User: What is the target?

Advisor: It is an XRE family transcriptional regulator from Micromonosporaceae, possibly just one domain of it.

User: Here is the target sequence: MRAGVVLRPERFDEVTRIMGCTSEAARARLLGVDPKTIYRARHGILGEEFIAKVIDAMRANEPVLNAAGIDVDFEEVFEVGEKPAA

And the starting minibinder, of 94 residues: PRRRRRRRFRFRSAREFQRQMILELMRLRVEFGRRFPRGHRDEEVRRVRERAGEALEELEEIDLERISREERRELQRRLERLMEEMERILERAQ

Predicted starting complex, target first:
């Protein structure tokens, strides 16, 4: 196992819900990614491109997020966790 | 002695060190990728991006049970210099 940046799945669910997503398909459309990209991210397989897209989407929806008490920040939806060794 | 920068990169444990350095470096890598898309021809940007990738791999592979304080300090100094270089490049490119 190795340390690495991983998705906080409950936070990701809540943040994207506040941004209007009620399904994985909606999340994929919001982020501009293939649905498999989200599947992989939930299983610890993500990189800087996916992270950038999440942050960009949050920035684009900052007013609704702020109204819900959420600041646009990396650690809101990402953390350092354990990953399978590559 | 205390300085203006303070000891914000001073860590009590190897785990805290690893966590914070990974977060800071990844933050900068994300900004680099957004500012300098793949295929960007600036040799300085390419070299620094490569060094940042190598540094991130080194951080991810730390044996938390075996790394010494001296090894952490040396790695931290290298990382801080790298991150400062990345910040300077980003500032120039705004």
């Amino acid at each position: 196992m190795r340390a690495g940046v991983v998705l906080r799945p409950e936070r990701f669910d809540e943040v994207t819900r506040i941004m209007g997503c009620t399904s994985e398909a909606a999340r994929a459309r919001l982020l501009g990614v293939d649905p498999k990209t989200i599947y992989r991210a939930r299983h610890g397989i993500l990189g800087e491109e996916f992270i950038a897209k999440v942050i960009d989407a949050m920035r684009a929806n900052e007013p609704v997020l702020n109204a819900a008490g959420i600041d646009v920040d990396f650690e809101e939806v990402f953390e350092v966790g354990e990953k399978p060794a590559a | 002695p205390r300085r203006r920068r303070r000891r914000r990169f001073r860590f009590r444990s190897a785990r805290e060190f690893q966590r914070q350095m990974i977060l800071e470096l990844m933050r900068l890598r994300v900004e680099f990728g957004r500012r300098f898309p793949r295929g960007h021809r600036d040799e300085e940007v390419r070299r620094v991006r490569e060094r940042a990738g190598e540094a991130l791999e080194e951080l991810e592979e730390i044996d938390l049970e075996r790394i010494s304080r001296e090894e952490r300090r040396e790695l931290q100094r290298r990382l801080e210099r790298l991150m400062e270089e990345m910040e300077r490049i980003l500032e120039r490119a705004q």

Where is the site?

Advisor: It spans the target's strand residues R2 to V5 and V80 to E82, a loop from I45 to G47, and helical residues including E48, I51, A52, D56, R59, F74 and E75. All structures and binding effects here are computed, with nothing measured.

User: The first trial edits the binder with R19F+R29Y+E31K+R34D. What happens?

Advisor: These first-helix residues form salt bridges with target E75, E48, R59 and D56, respectively. Predicted affinity decreases sharply, and no reliable pose emerges. Removing or reversing so many complementary charges probably explains it. The start remains the working design.

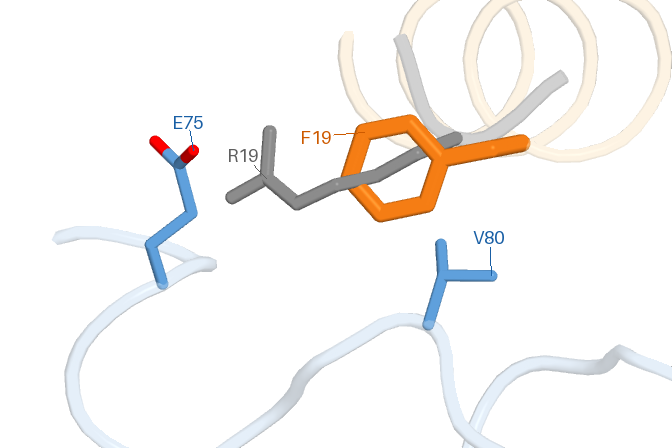
R19F near target E75 and V80, with old side chains gray, new ones orange and target residues blue. Only one of the repeated predictions is pictured each time, with dashes for its possible hydrogen bonds; the description keeps to bonds found in a majority of the models.

User: What about R29I+E54R+E60Q?

Advisor: R29 pairs with target E48, second-helix E54 has no lasting contact, and E60 packs and hydrogen-bonds with target A3. The modelled interaction gets stronger, making this the working design. I29 packs against target E48, while Q60 hydrogen-bonds to target R2 and the A3 backbone. That amide may suit the strand, though no edit is isolated.

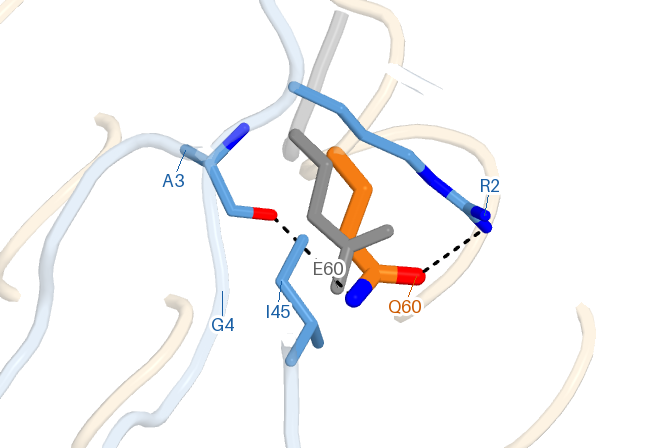
E60Q with target R2, A3, G4 and I45.

User: And R19I+R27S+L64F on top of that?

Advisor: R19 rests on target V80 and R27 on target F74, while loop residue L64 grazes target E82. The variant is predicted to bind much worse and is dropped. I19 and S27 keep that packing, and F64 makes no stable contact. Losing two positive charges near an acidic surface may be the cost.

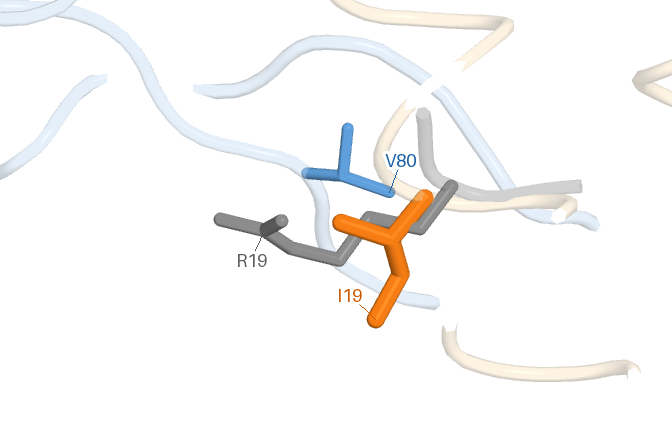
R19I beside target V80.

User: What does E31Q do?

Advisor: E31 pairs with target R59 at the start but has no steady partner in the working design. Predicted affinity is essentially unchanged, so E31 stays. Q31 finds no partner either, suggesting this charge matters little.

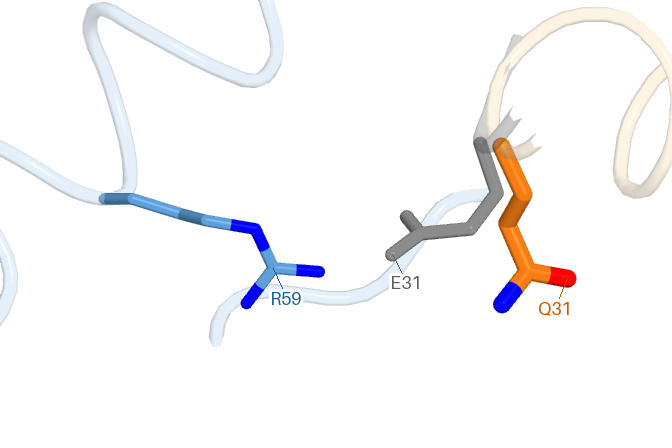
E31Q near target R59.

User: How about R15Y?

Advisor: R15, in the first helix, now forms a salt bridge with target E82. The edit is predicted to weaken binding greatly and is discarded. Y15 packs on target M1, R2 and A3, and the pose shifts, pulling binder V30 off target I51 and A52. The ring apparently gains its contacts at the expense of both the charge pair and the central packing.

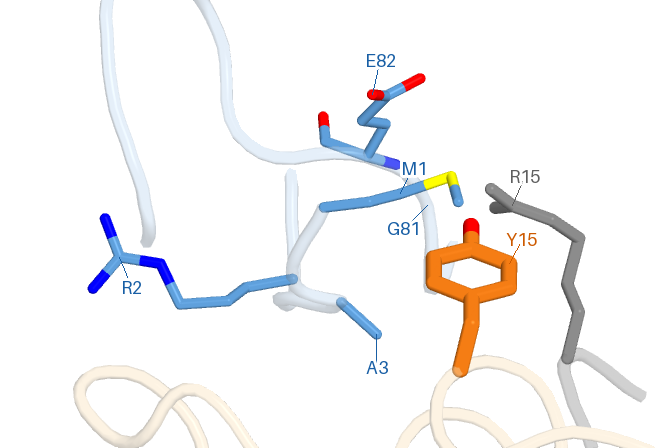
R15Y with target M1, R2, A3, G81 and E82.

User: Next is Q18L+L23R+M26L.

Advisor: Q18 touches target A3, L23 covers target F74, E75 and V80, and M26 reaches target V5, E48, I51 and F74. The modelled interaction gets far weaker, with no trustworthy pose, and none is kept. A charge on this largely nonpolar patch, or leucine's shorter reach than methionine, could be responsible.

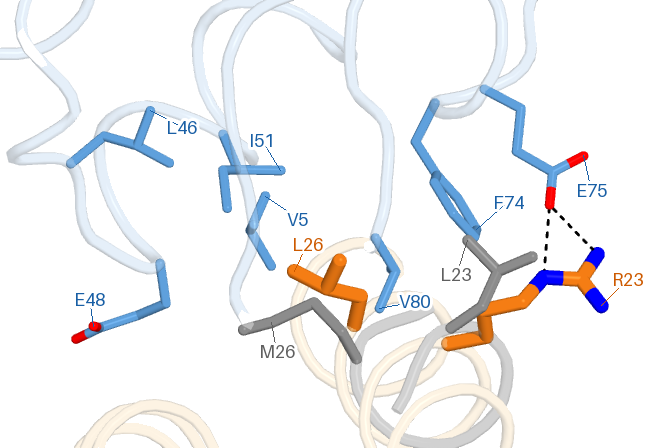
M26L and L23R by target V5, I51, F74 and V80.

User: What about Q60I?

Advisor: Q60 hydrogen-bonds to target R2 and the A3 backbone. Predicted affinity decreases steeply, so glutamine stays. I60 still packs on target R2, but its side chain cannot hydrogen-bond, which likely accounts for the loss.

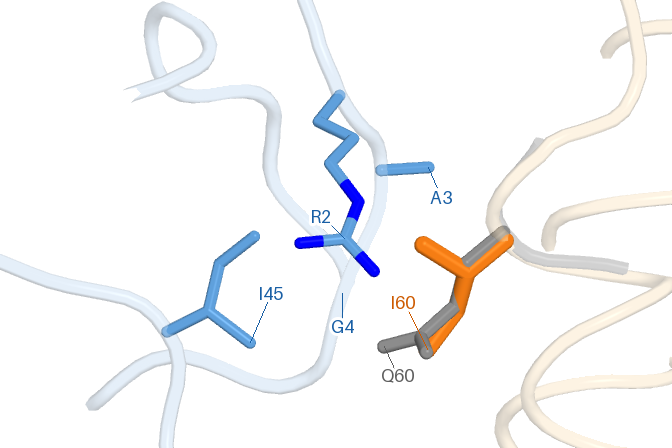
Q60I with target R2, A3, G4 and I45.

User: And next door, E61D?

Advisor: E61 has no persistent contact in the working design. The edit is predicted to strengthen binding and is carried forward. D61 forms a salt bridge with target R2, while binder Q60 gives up its hydrogen bond to that arginine. The shorter side chain seems to place the charge better.

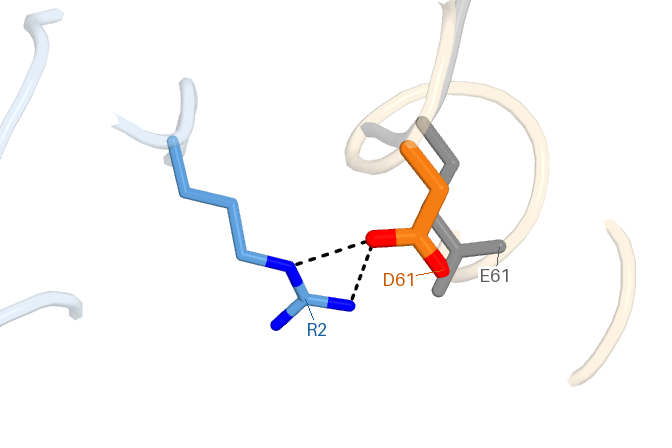
E61D beside target R2.

User: What does S13N change?

Advisor: S13 lies in a loop, without steady target contact. The modelled interaction holds about level, and serine stays. N13 is likewise unengaged, which fits a position outside the interface.

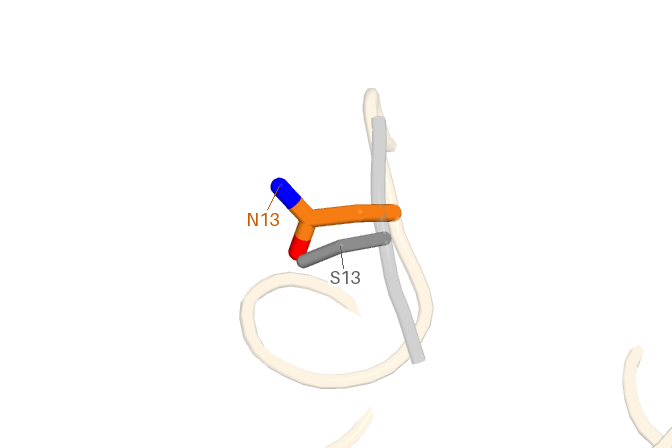
S13N, with no target residue near enough to draw.

User: Now R34G+R49F+D61L?

Advisor: R34 pairs with target D56, second-helix R49 with target E48, and D61 with target R2. This combination is predicted to bind worse and is set aside. G34 and F49 lose contact, and L61 merely packs on target R2. The lost salt bridges are a plausible cause, and glycine may also loosen the helix.

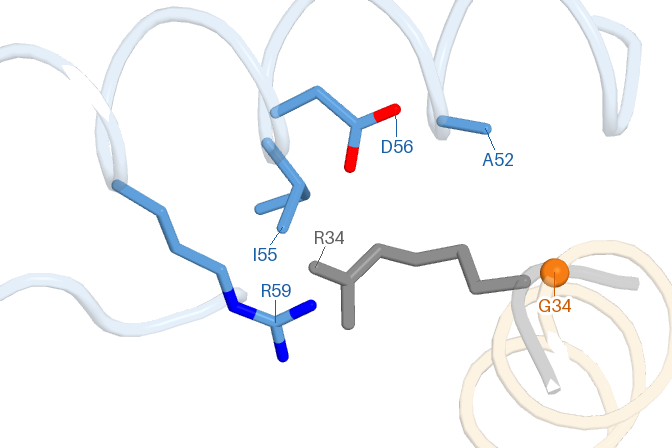
R34G near target A52, I55, D56 and R59.

User: How does R27K+R35E+E65D+L90I fare?

Advisor: Only R27 engages the target, packing on F74 and pairing with E75. Predicted affinity increases, and all four edits join the working design. K27 keeps both interactions and adds packing against target E75. Lysine may fit more snugly, but the other edits, though still out of contact, could contribute.

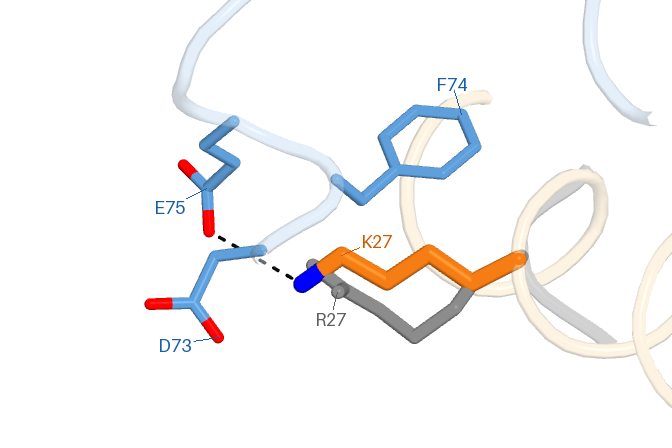
R27K with target D73, F74 and E75.

User: And Q20R?

Advisor: Q20 is on the first helix but has no regular target partner. Predicted binding barely moves, so the edit is left out. R20 also finds none, so its charge probably goes unused.

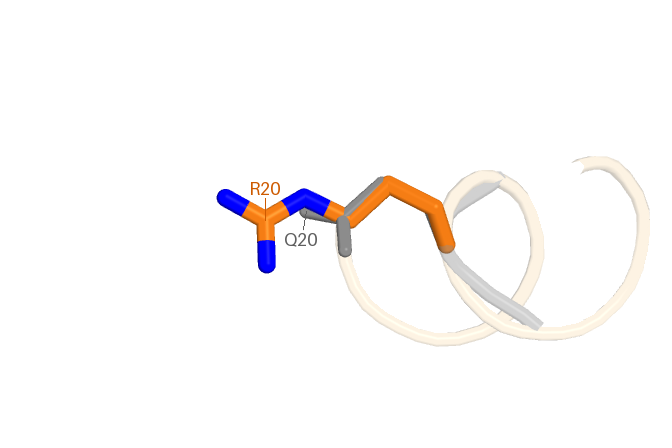
Q20R, with no target residue within drawing range.

User: What of R19Q+V30Q+Q60I?

Advisor: R19 packs on target V80 and hydrogen-bonds to its backbone, V30 sits against target I51 and A52, and Q60 bonds to the target A3 backbone. The modelled interaction gets much weaker, no dependable pose appears, and the set is rejected. Q60I is already costly alone, so the effects of the other two remain uncertain.

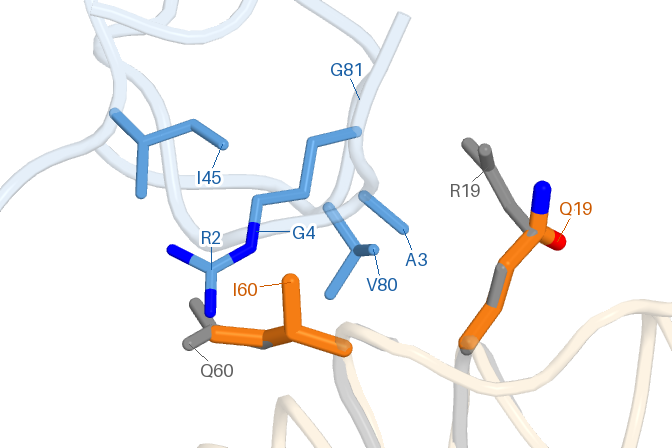
Q60I and R19Q laid onto the earlier design's pose, near target R2, A3 and V80.

User: Then M21L+L23V+E84N?

Advisor: L23 touches target F74, E75 and V80, whereas M21 and third-helix E84 have no steady contact. The variant is predicted to bind about as well and is not adopted. V23 retains only target F74, while binder Q60 gains contact with target A3, perhaps compensating. A smaller nonpolar residue seems tolerable here.

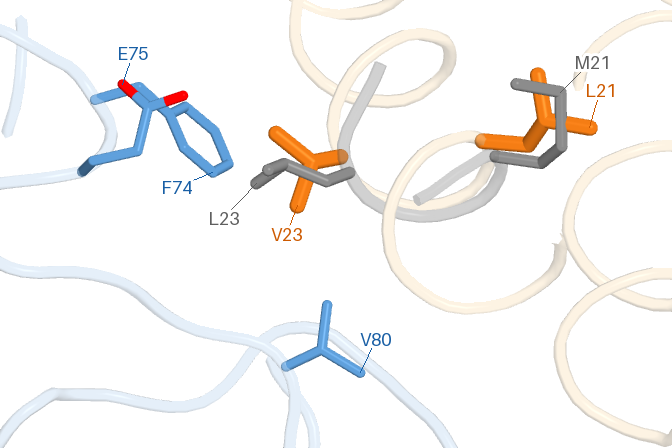
L23V and M21L with target F74, E75 and V80.

User: What happens with R34N?

Advisor: R34 pairs with target D56 but also lies against the like-charged target R59. Predicted affinity stays about the same, and arginine remains. N34 only brushes both, and binder R38 loses its salt bridge to target E49. Relief from repulsion may offset the lost attraction.

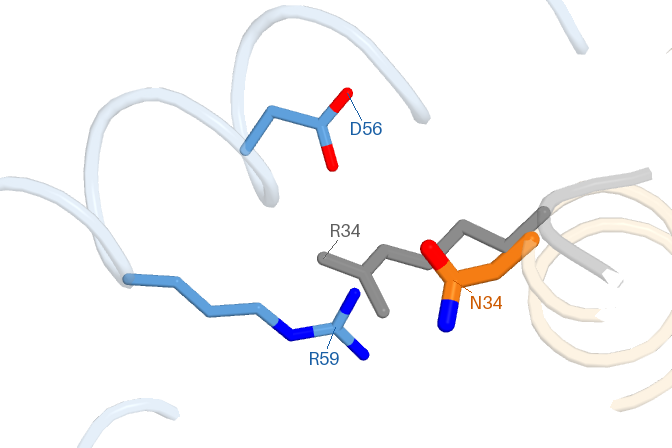
R34N beside target D56 and R59.

User: And R19N+I22V+L23I+K27H?

Advisor: R19 holds target V80, I22 packs on target A3, G4 and V80, and L23 and K27 both meet target F74 and E75. These edits are predicted to weaken binding severely and are dropped. N19, V22 and I23 touch only target V80, and H27 scarcely reaches target F74. Thinner packing and lost polar bonds probably add up.

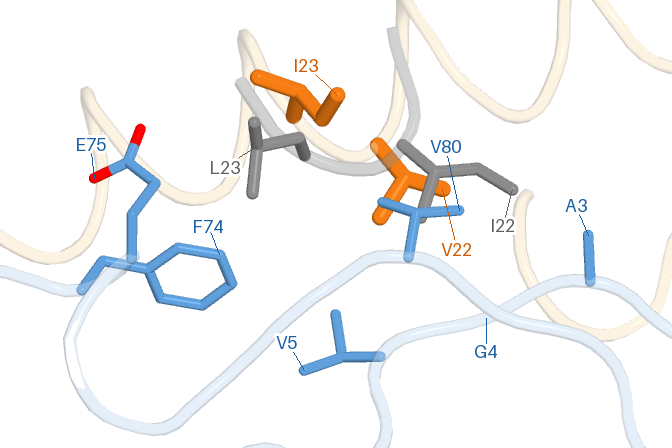
I22V and L23I with target A3, G4, V5, F74, E75 and V80.

User: How about R15H+I22F+R34E+Q60Y?

Advisor: R15 and R34 pair with target E82 and D56, while I22 and Q60 both contact target A3. Predicted affinity decreases drastically, without a credible pose, so the working design stands. The rings may crowd the target's strand, and E34 could repel target D56.

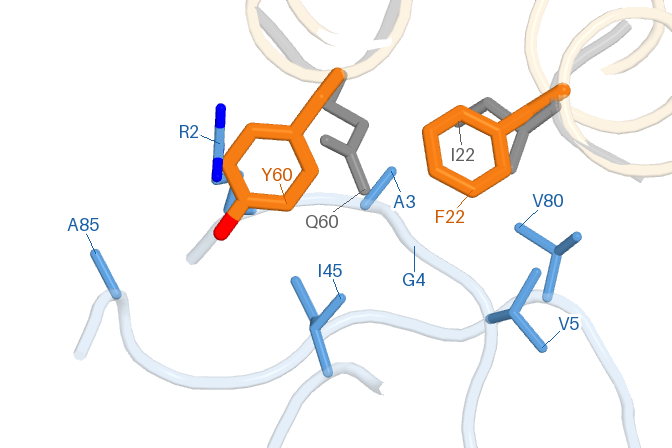
Q60Y and I22F overlaid on the earlier design's pose, near target R2, A3, G4 and V80.

User: What about R15P+R34K+E57K?

Advisor: R15 and R34 make those same salt bridges, and second-helix E57 grazes target R2. The variant is predicted to bind far worse and is not kept. K34 preserves the bridge to target D56, but P15 and K57 lack stable contacts. Losing the pairing with target E82 is a likely factor, and proline may distort the helix.

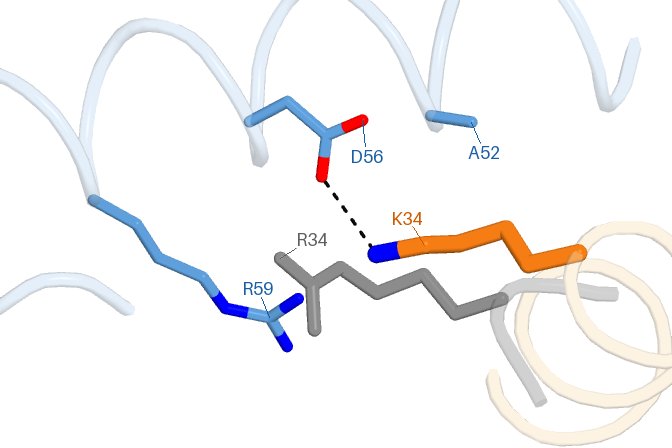
R34K with target A52, D56 and R59.

User: Which design is best overall?

Advisor: The one carrying R27K+R29I+R35E+E54R+E60Q+E61D+E65D+L90I, which has a confidently modelled interface and is predicted to bind far better than the start.

Its sequence is: PRRRRRRRFRFRSAREFQRQMILELMKLIVEFGREFPRGHRDEEVRRVRERAGRALEELQDIDLDRISREERRELQRRLERLMEEMERIIERAQ

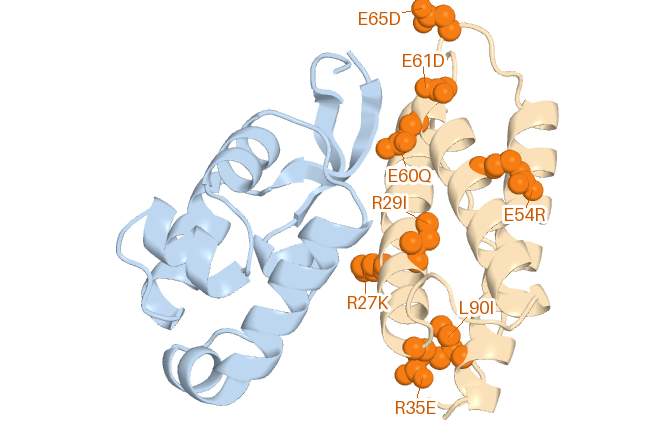
The final complex, target pale blue and binder pale orange, with side chains that differ from the start as orange spheres.

User: So what does this target want from a binder?

Advisor: The predictions favor a helix laying nonpolar I22, L23, M26 and V30 over target A3, V5, I51, A52, F74 and V80, with some room for valine at binder position 23. Around that core they favor binder R15 for target E82, R19 for the target V80 backbone and K27 for target E75. On the second helix, they favor Q60 hydrogen-bonding to the target A3 backbone and D61 pairing with target R2. Binder positions 13, 20, 31 and 34 each tolerate a polar substitution.

The clearest things to avoid, by these predictions, are tyrosine at binder position 15 and isoleucine at 60. Charging or shrinking the core and stripping several salt bridges also look unfavorable, though that evidence comes only from combined edits.